# Fitting a nanobody to EIIBCA-Man

A surface that mixes lysines with hydrophobic side chains poses a chemical problem: a binder must cover the nonpolar parts while leaving charged tips and backbone groups in contact with water or a polar partner. The site on EIIBCA-Man, from the Terrabacteria group, is such a surface, formed by strands, loops and a helix. All structures and outcomes here are computed, and none has been tested experimentally.

Target sequence: MNIVGITSCTCGIAHTYMAREKLLETGEKFGWSVKIETQGSGGVEFALTDEDINAADCVLIASDVAVSGTERFKGKPMVKVPVATAIKSPEHLLRKIEEKLGAMKK

Starting nanobody: QVQLQESGGGLVQAGGSLRLSCAASGNDISNYPTGWYRQAPGKERELVASIILGVIINYADSVKGRFTISRDNAKNTVYLQMNSLKPEDTAVYYCAAGQYWYPDDDALPESDADYWGQGTQVTVSS

Numbering is sequential along each chain, rather than by an antibody scheme. Replacements are always in the binder, and each mutant is built on and compared with the best design so far.

Initially, the binder's CDR3 loop lies against the target's strand from Met78 to Val81, with binder Trp101 pairing backbone to backbone. CDR2 covers the target's helix near Lys100 and Met104, and CDR1 touches target residues Lys74 to Pro77.

## Mutant 1

Problem: What does V55Y do in CDR2?

Solution: It is predicted to bind better and is carried forward. Like valine, Tyr55 rests against target Ala103 and Met104, but it adds a hydrogen bond to the backbone of target Lys100. Binder Trp101 also reaches target Leu101. Tyrosine probably suits this helix by combining a nonpolar ring with a polar tip.

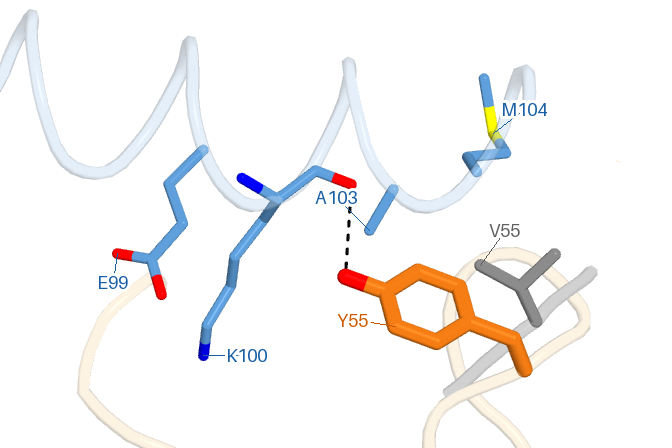
V55Y beside target Glu99, Lys100, Ala103 and Met104, with the old side chain gray, the new one orange and target residues blue. Each close-up shows one of several predicted models, with close polar atoms joined by dashes; the discussion ignores those that don't recur across predictions.

## Mutant 2

Problem: How does Y102R fare in CDR3?

Solution: It outperforms in silico and is kept. Tyrosine lay against target Lys80, whereas arginine only grazes target Lys80 and Lys100. Binder Asp104 gains a hydrogen bond to target His92, so the benefit may be indirect.

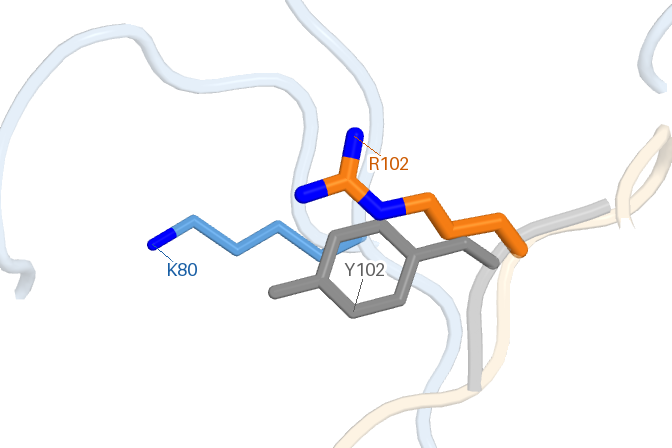
Y102R with target Lys80.

## Mutant 3

Problem: What follows from G26H in CDR1?

Solution: The mutant ranks worse. Glycine had no lasting contact, and histidine merely brushes target Lys74. Binder Asp104 loses its bond to target His92, but the contacts offer no clear cause.

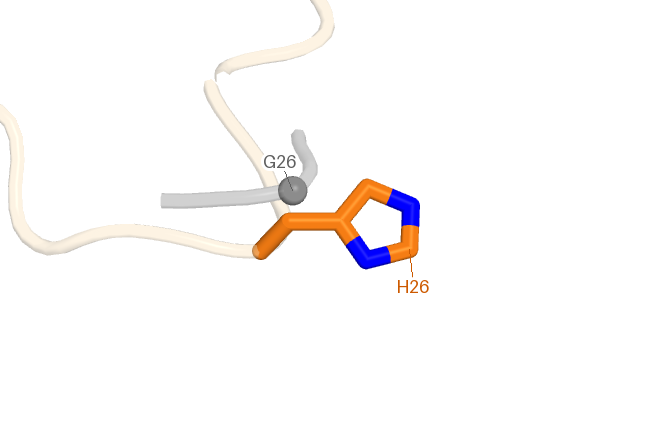
G26H, with no target residue close enough to draw.

## Mutant 4

Problem: What happens when Y55V, I56D, Y100H and D105Y are combined?

Solution: The modelled interface deteriorates sharply. Val55 loses the hydrogen bond to target Lys100 and the contact with target Met104. Asp56 adds a salt bridge where isoleucine simply leaned on that lysine, and Tyr105, like aspartate, hardly touches it. His100 keeps target Met78 and Lys80 but loses Ile61. Reduced packing may outweigh the new charge pair, though no single replacement can be blamed.

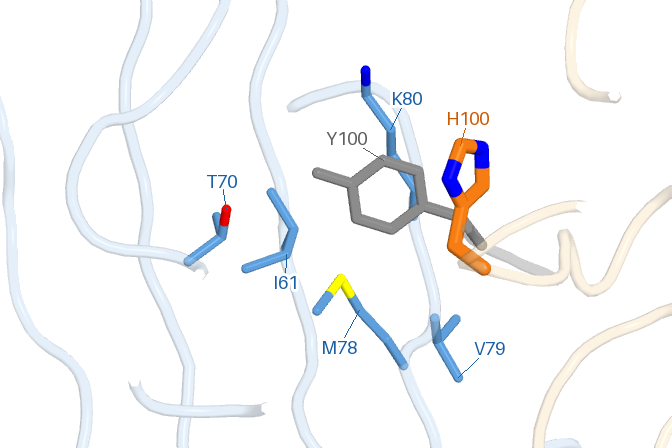
Y100H with target Ile61, Met78, Val79 and Lys80.

## Mutant 5

Problem: What is the effect of N27K in CDR1?

Solution: It is predicted to be deleterious. Asparagine skimmed target Lys74, and the new lysine makes no lasting contact. Repulsion between the two positive charges is a plausible reason.

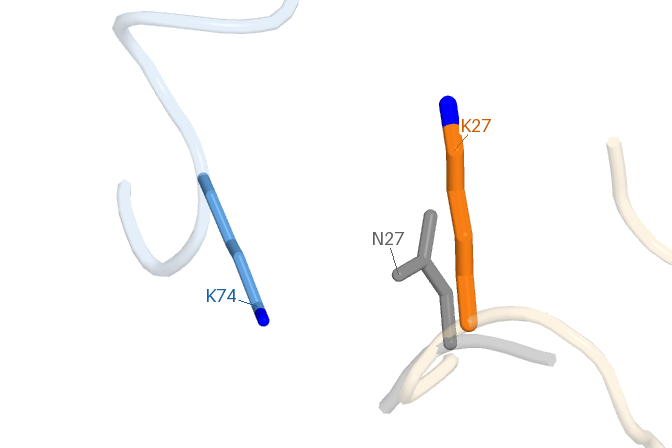
N27K with target Lys74.

## Mutant 6

Problem: How do N31D, Y55H, D104T and D106Y perform together?

Solution: They rank far worse, and no reliable pose emerges. The original residues made polar contacts with the target: Asn31 to the Gly75 backbone, Tyr55 to the Lys100 backbone, Asp104 to His92 and Asp106 to the Lys100 charge. Their separate contributions cannot be untangled.

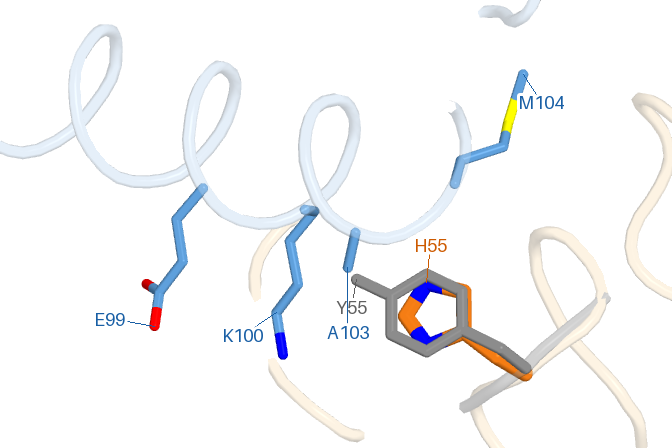
Y55H with target Glu99, Lys100, Ala103 and Met104.

## Mutant 7

Problem: What do N31S, L53D, I56L and D106E do as a set?

Solution: The mutant is predicted to bind much worse and cannot be placed confidently. Binder Asn31 had touched target Gly75 to Pro77, while binder Leu53, Ile56 and Asp106 all met target Lys100. Leu53 also covered target Leu101 and Met104, so burying a charge there could be costly, but this is not tested alone.

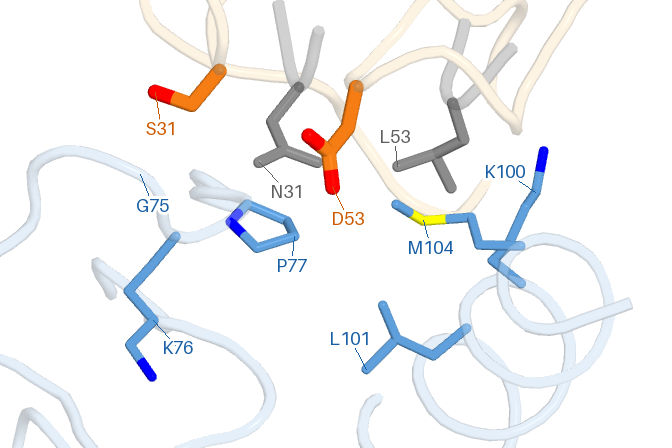
N31S and L53D with target Gly75, Lys76, Pro77, Lys100, Leu101 and Met104.

## Mutant 8

Problem: How does CDR3 respond to Y100R, W101F, D104S and D106T?

Solution: The mutant underperforms badly in silico, with no dependable pose. Binder Tyr100 had covered target Ile61, Met78 and Lys80, and binder Trp101 reached target Val79, Ile97, Lys100 and Leu101. Altering both rings while removing the acidic partners of target His92 and Lys100 may disturb too much at once.

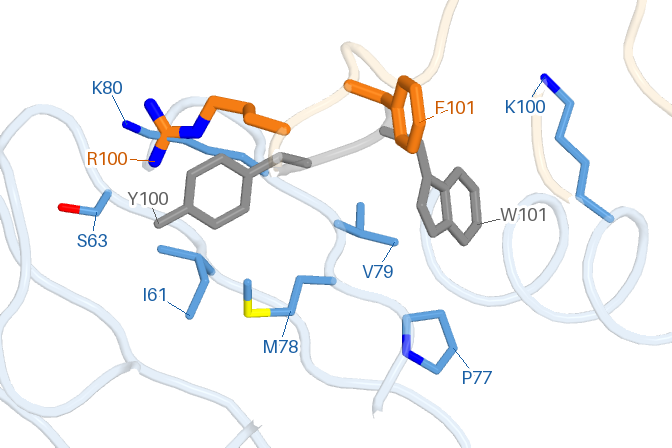
W101F and Y100R, laid onto the earlier design's pose, with target Ile61, Met78, Val79, Lys80 and Lys100.

## Mutant 9

Problem: What comes of N58S in CDR2?

Solution: It is predicted to be neutral and is not kept. Neither side chain engages the target. Binder Asn27 settles against target Lys74, and binder Asp104 loses its bond to target His92, to little net effect.

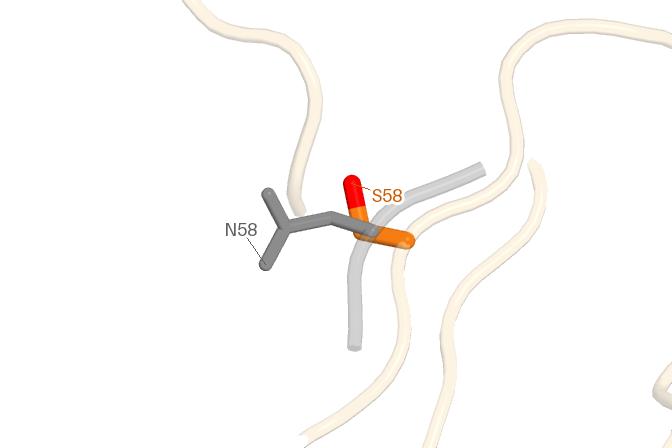
N58S, with no target residue near enough to show.

## Mutant 10

Problem: What does D106H do in CDR3?

Solution: It ranks about the same and is set aside. The salt bridge to target Lys100 becomes a glancing contact, and binder Pro103 and Asp104 lose their hydrogen bonds. The bridge seems to add little, perhaps because water competes for the charges.

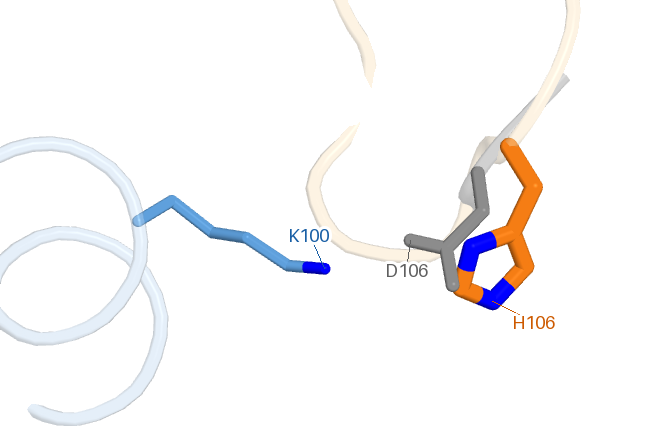
D106H with target Lys100.

## Mutant 11

Problem: How does Y55G affect the interface?

Solution: It is predicted to be strongly deleterious. Glycine gives up tyrosine's hydrogen bond and its packing against target Ala103 and Met104. Binder Leu53 and Trp101 also lose helix contacts, suggesting that Tyr55 helps seat them.

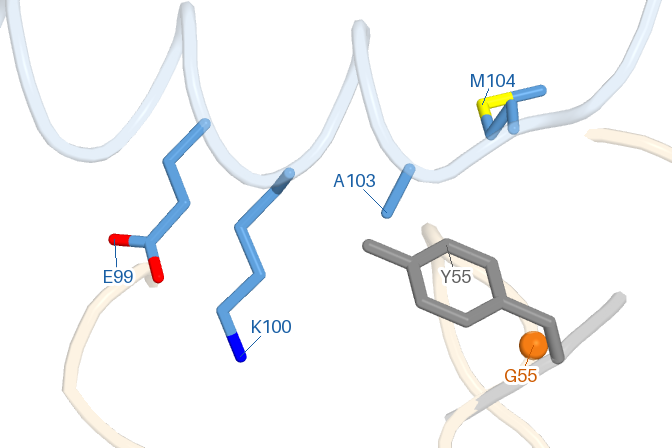
Y55G with target Glu99, Lys100, Ala103 and Met104.

## Mutant 12

Problem: What is the result of D106S?

Solution: The modelled interface is about as good as before, and aspartate stays. Serine has no lasting contact, and the same salt bridge and hydrogen bonds vanish as with histidine. Again they appear dispensable.

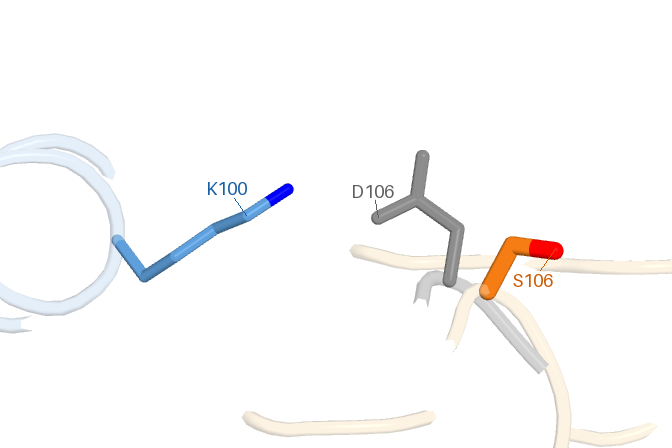
D106S with target Lys100.

## Mutant 13

Problem: What happens with Y55F?

Solution: The mutant ranks far worse. Phenylalanine lies against target Lys100 and Met104 but lacks the hydroxyl to bond with the backbone. The pose shifts, moving binder Asn31 from the target's Gly75 loop to Met78. A ring alone is apparently insufficient.

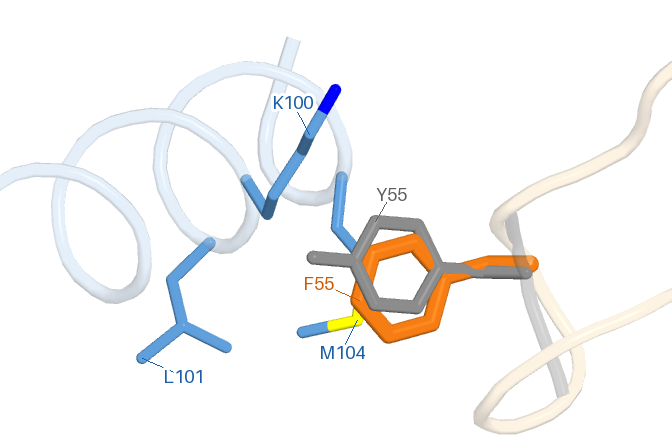
Y55F with target Lys100, Leu101 and Met104, the old binder laid onto the new pose.

## Mutant 14

Problem: How does P103V fare in CDR3?

Solution: It is predicted to be neutral, so proline remains. Valine loses target Val79 and Val81 but keeps Leu93, Lys96 and the backbone hydrogen bond to Lys100. New contacts from binder Trp101 to target Met78 and from binder Arg102 to target Lys100 may compensate.

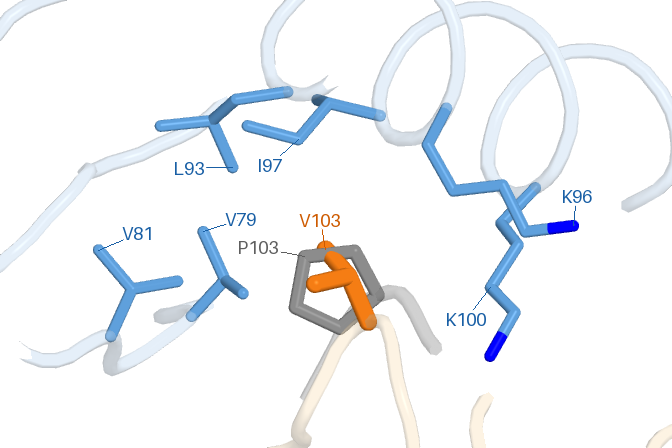
P103V with target Val79, Val81, Leu93, Lys96, Ile97 and Lys100.

## Mutant 15

Problem: What does L53F do in CDR2?

Solution: It is predicted to bind much worse. Leucine fitted against target Lys100, Leu101 and Met104, whereas phenylalanine keeps only Met104 and meets Pro77. Although binder Tyr55 gains a bond to the target Met104 backbone, the Phe53 ring probably fits this space poorly.

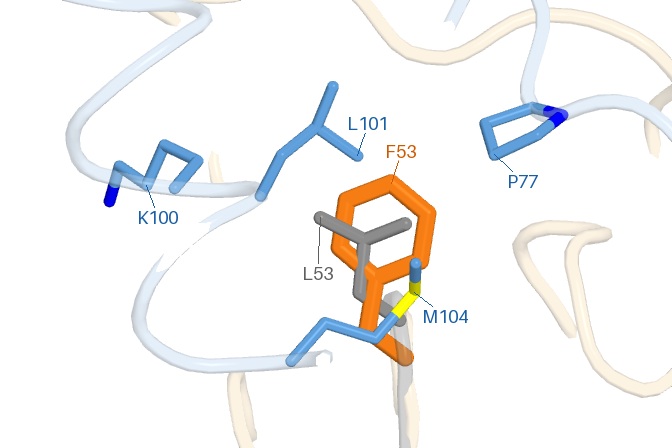
L53F with target Pro77, Lys100, Leu101 and Met104.

## Mutant 16

Problem: What follows from G26H, G98A, R102Q and A113V together?

Solution: The modelled interface improves, and all four are carried forward. None of the new side chains holds a target contact, and of the old ones only Arg102 even grazed it. The pose shifts: binder Tyr100 gains target Val81 and Pro82, while binder Asn31 trades the target's Gly75 loop for Met78. Altered loop shape may be responsible, but no replacement can be credited individually, and G26H alone ranked worse.

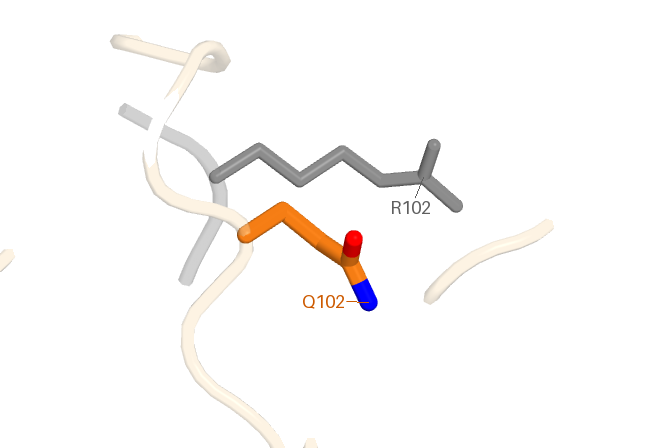
R102Q, with the old binder laid onto the new pose and no target residue close enough to draw.

## Mutant 17

Problem: What is the effect of Q102F?

Solution: It underperforms by a wide margin in silico. Glutamine made no lasting contact, and phenylalanine only brushes target Pro82. Binder Pro103 gains target Leu93, but binder Asp104 loses a salt bridge to target Lys96. A poorly buried ring may unsettle the loop.

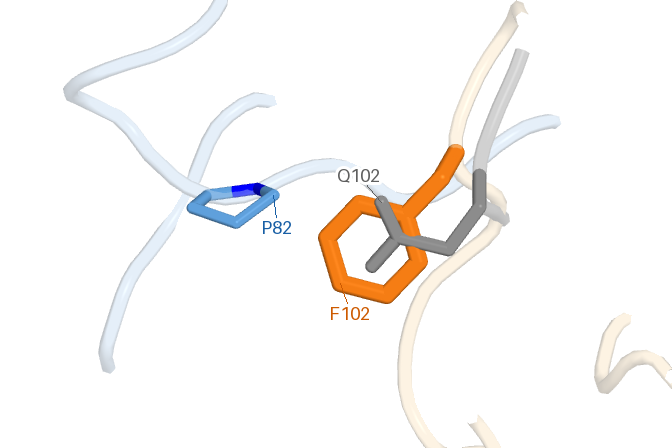
Q102F with target Pro82.

## What this target wants from a binder

Mutant 16 is the best overall, ranking far better than the start, with a confidently predicted interface. It carries G26H, V55Y, G98A, Y102Q and A113V.

Final sequence: QVQLQESGGGLVQAGGSLRLSCAASHNDISNYPTGWYRQAPGKERELVASIILGYIINYADSVKGRFTISRDNAKNTVYLQMNSLKPEDTAVYYCAAAQYWQPDDDALPESDVDYWGQGTQVTVSS

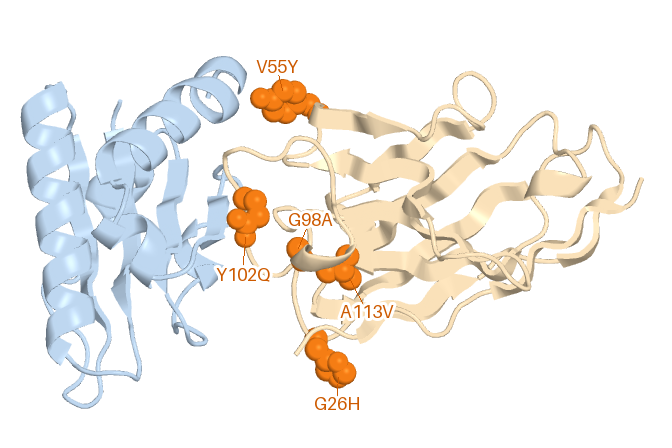
The final complex, with the target pale blue, the binder pale orange and side chains that differ from the start as orange spheres.

On the target's helix, the predictions favor binder Tyr55, which bonds to the Lys100 backbone and covers Met104, along with binder Leu53 against Leu101.

Along the target's strand, the model retains two aromatics, though neither was replaced alone. Binder Tyr100 covers target Lys80 to Pro82 and bonds to the target Ser63 backbone. Binder Trp101 pairs with the target Lys80 backbone and packs between strand and helix.

In the rest of CDR3, the predictions favor polar residues over aromatics at 102 and accept proline or valine at 103. Binder Asp104 meets target His92 and Lys96, while binder position 106 tolerates losing its charge.

The predictions disfavor glycine or phenylalanine at binder position 55, phenylalanine at 53 or 102, lysine at 27, and replacing several contacting residues at once.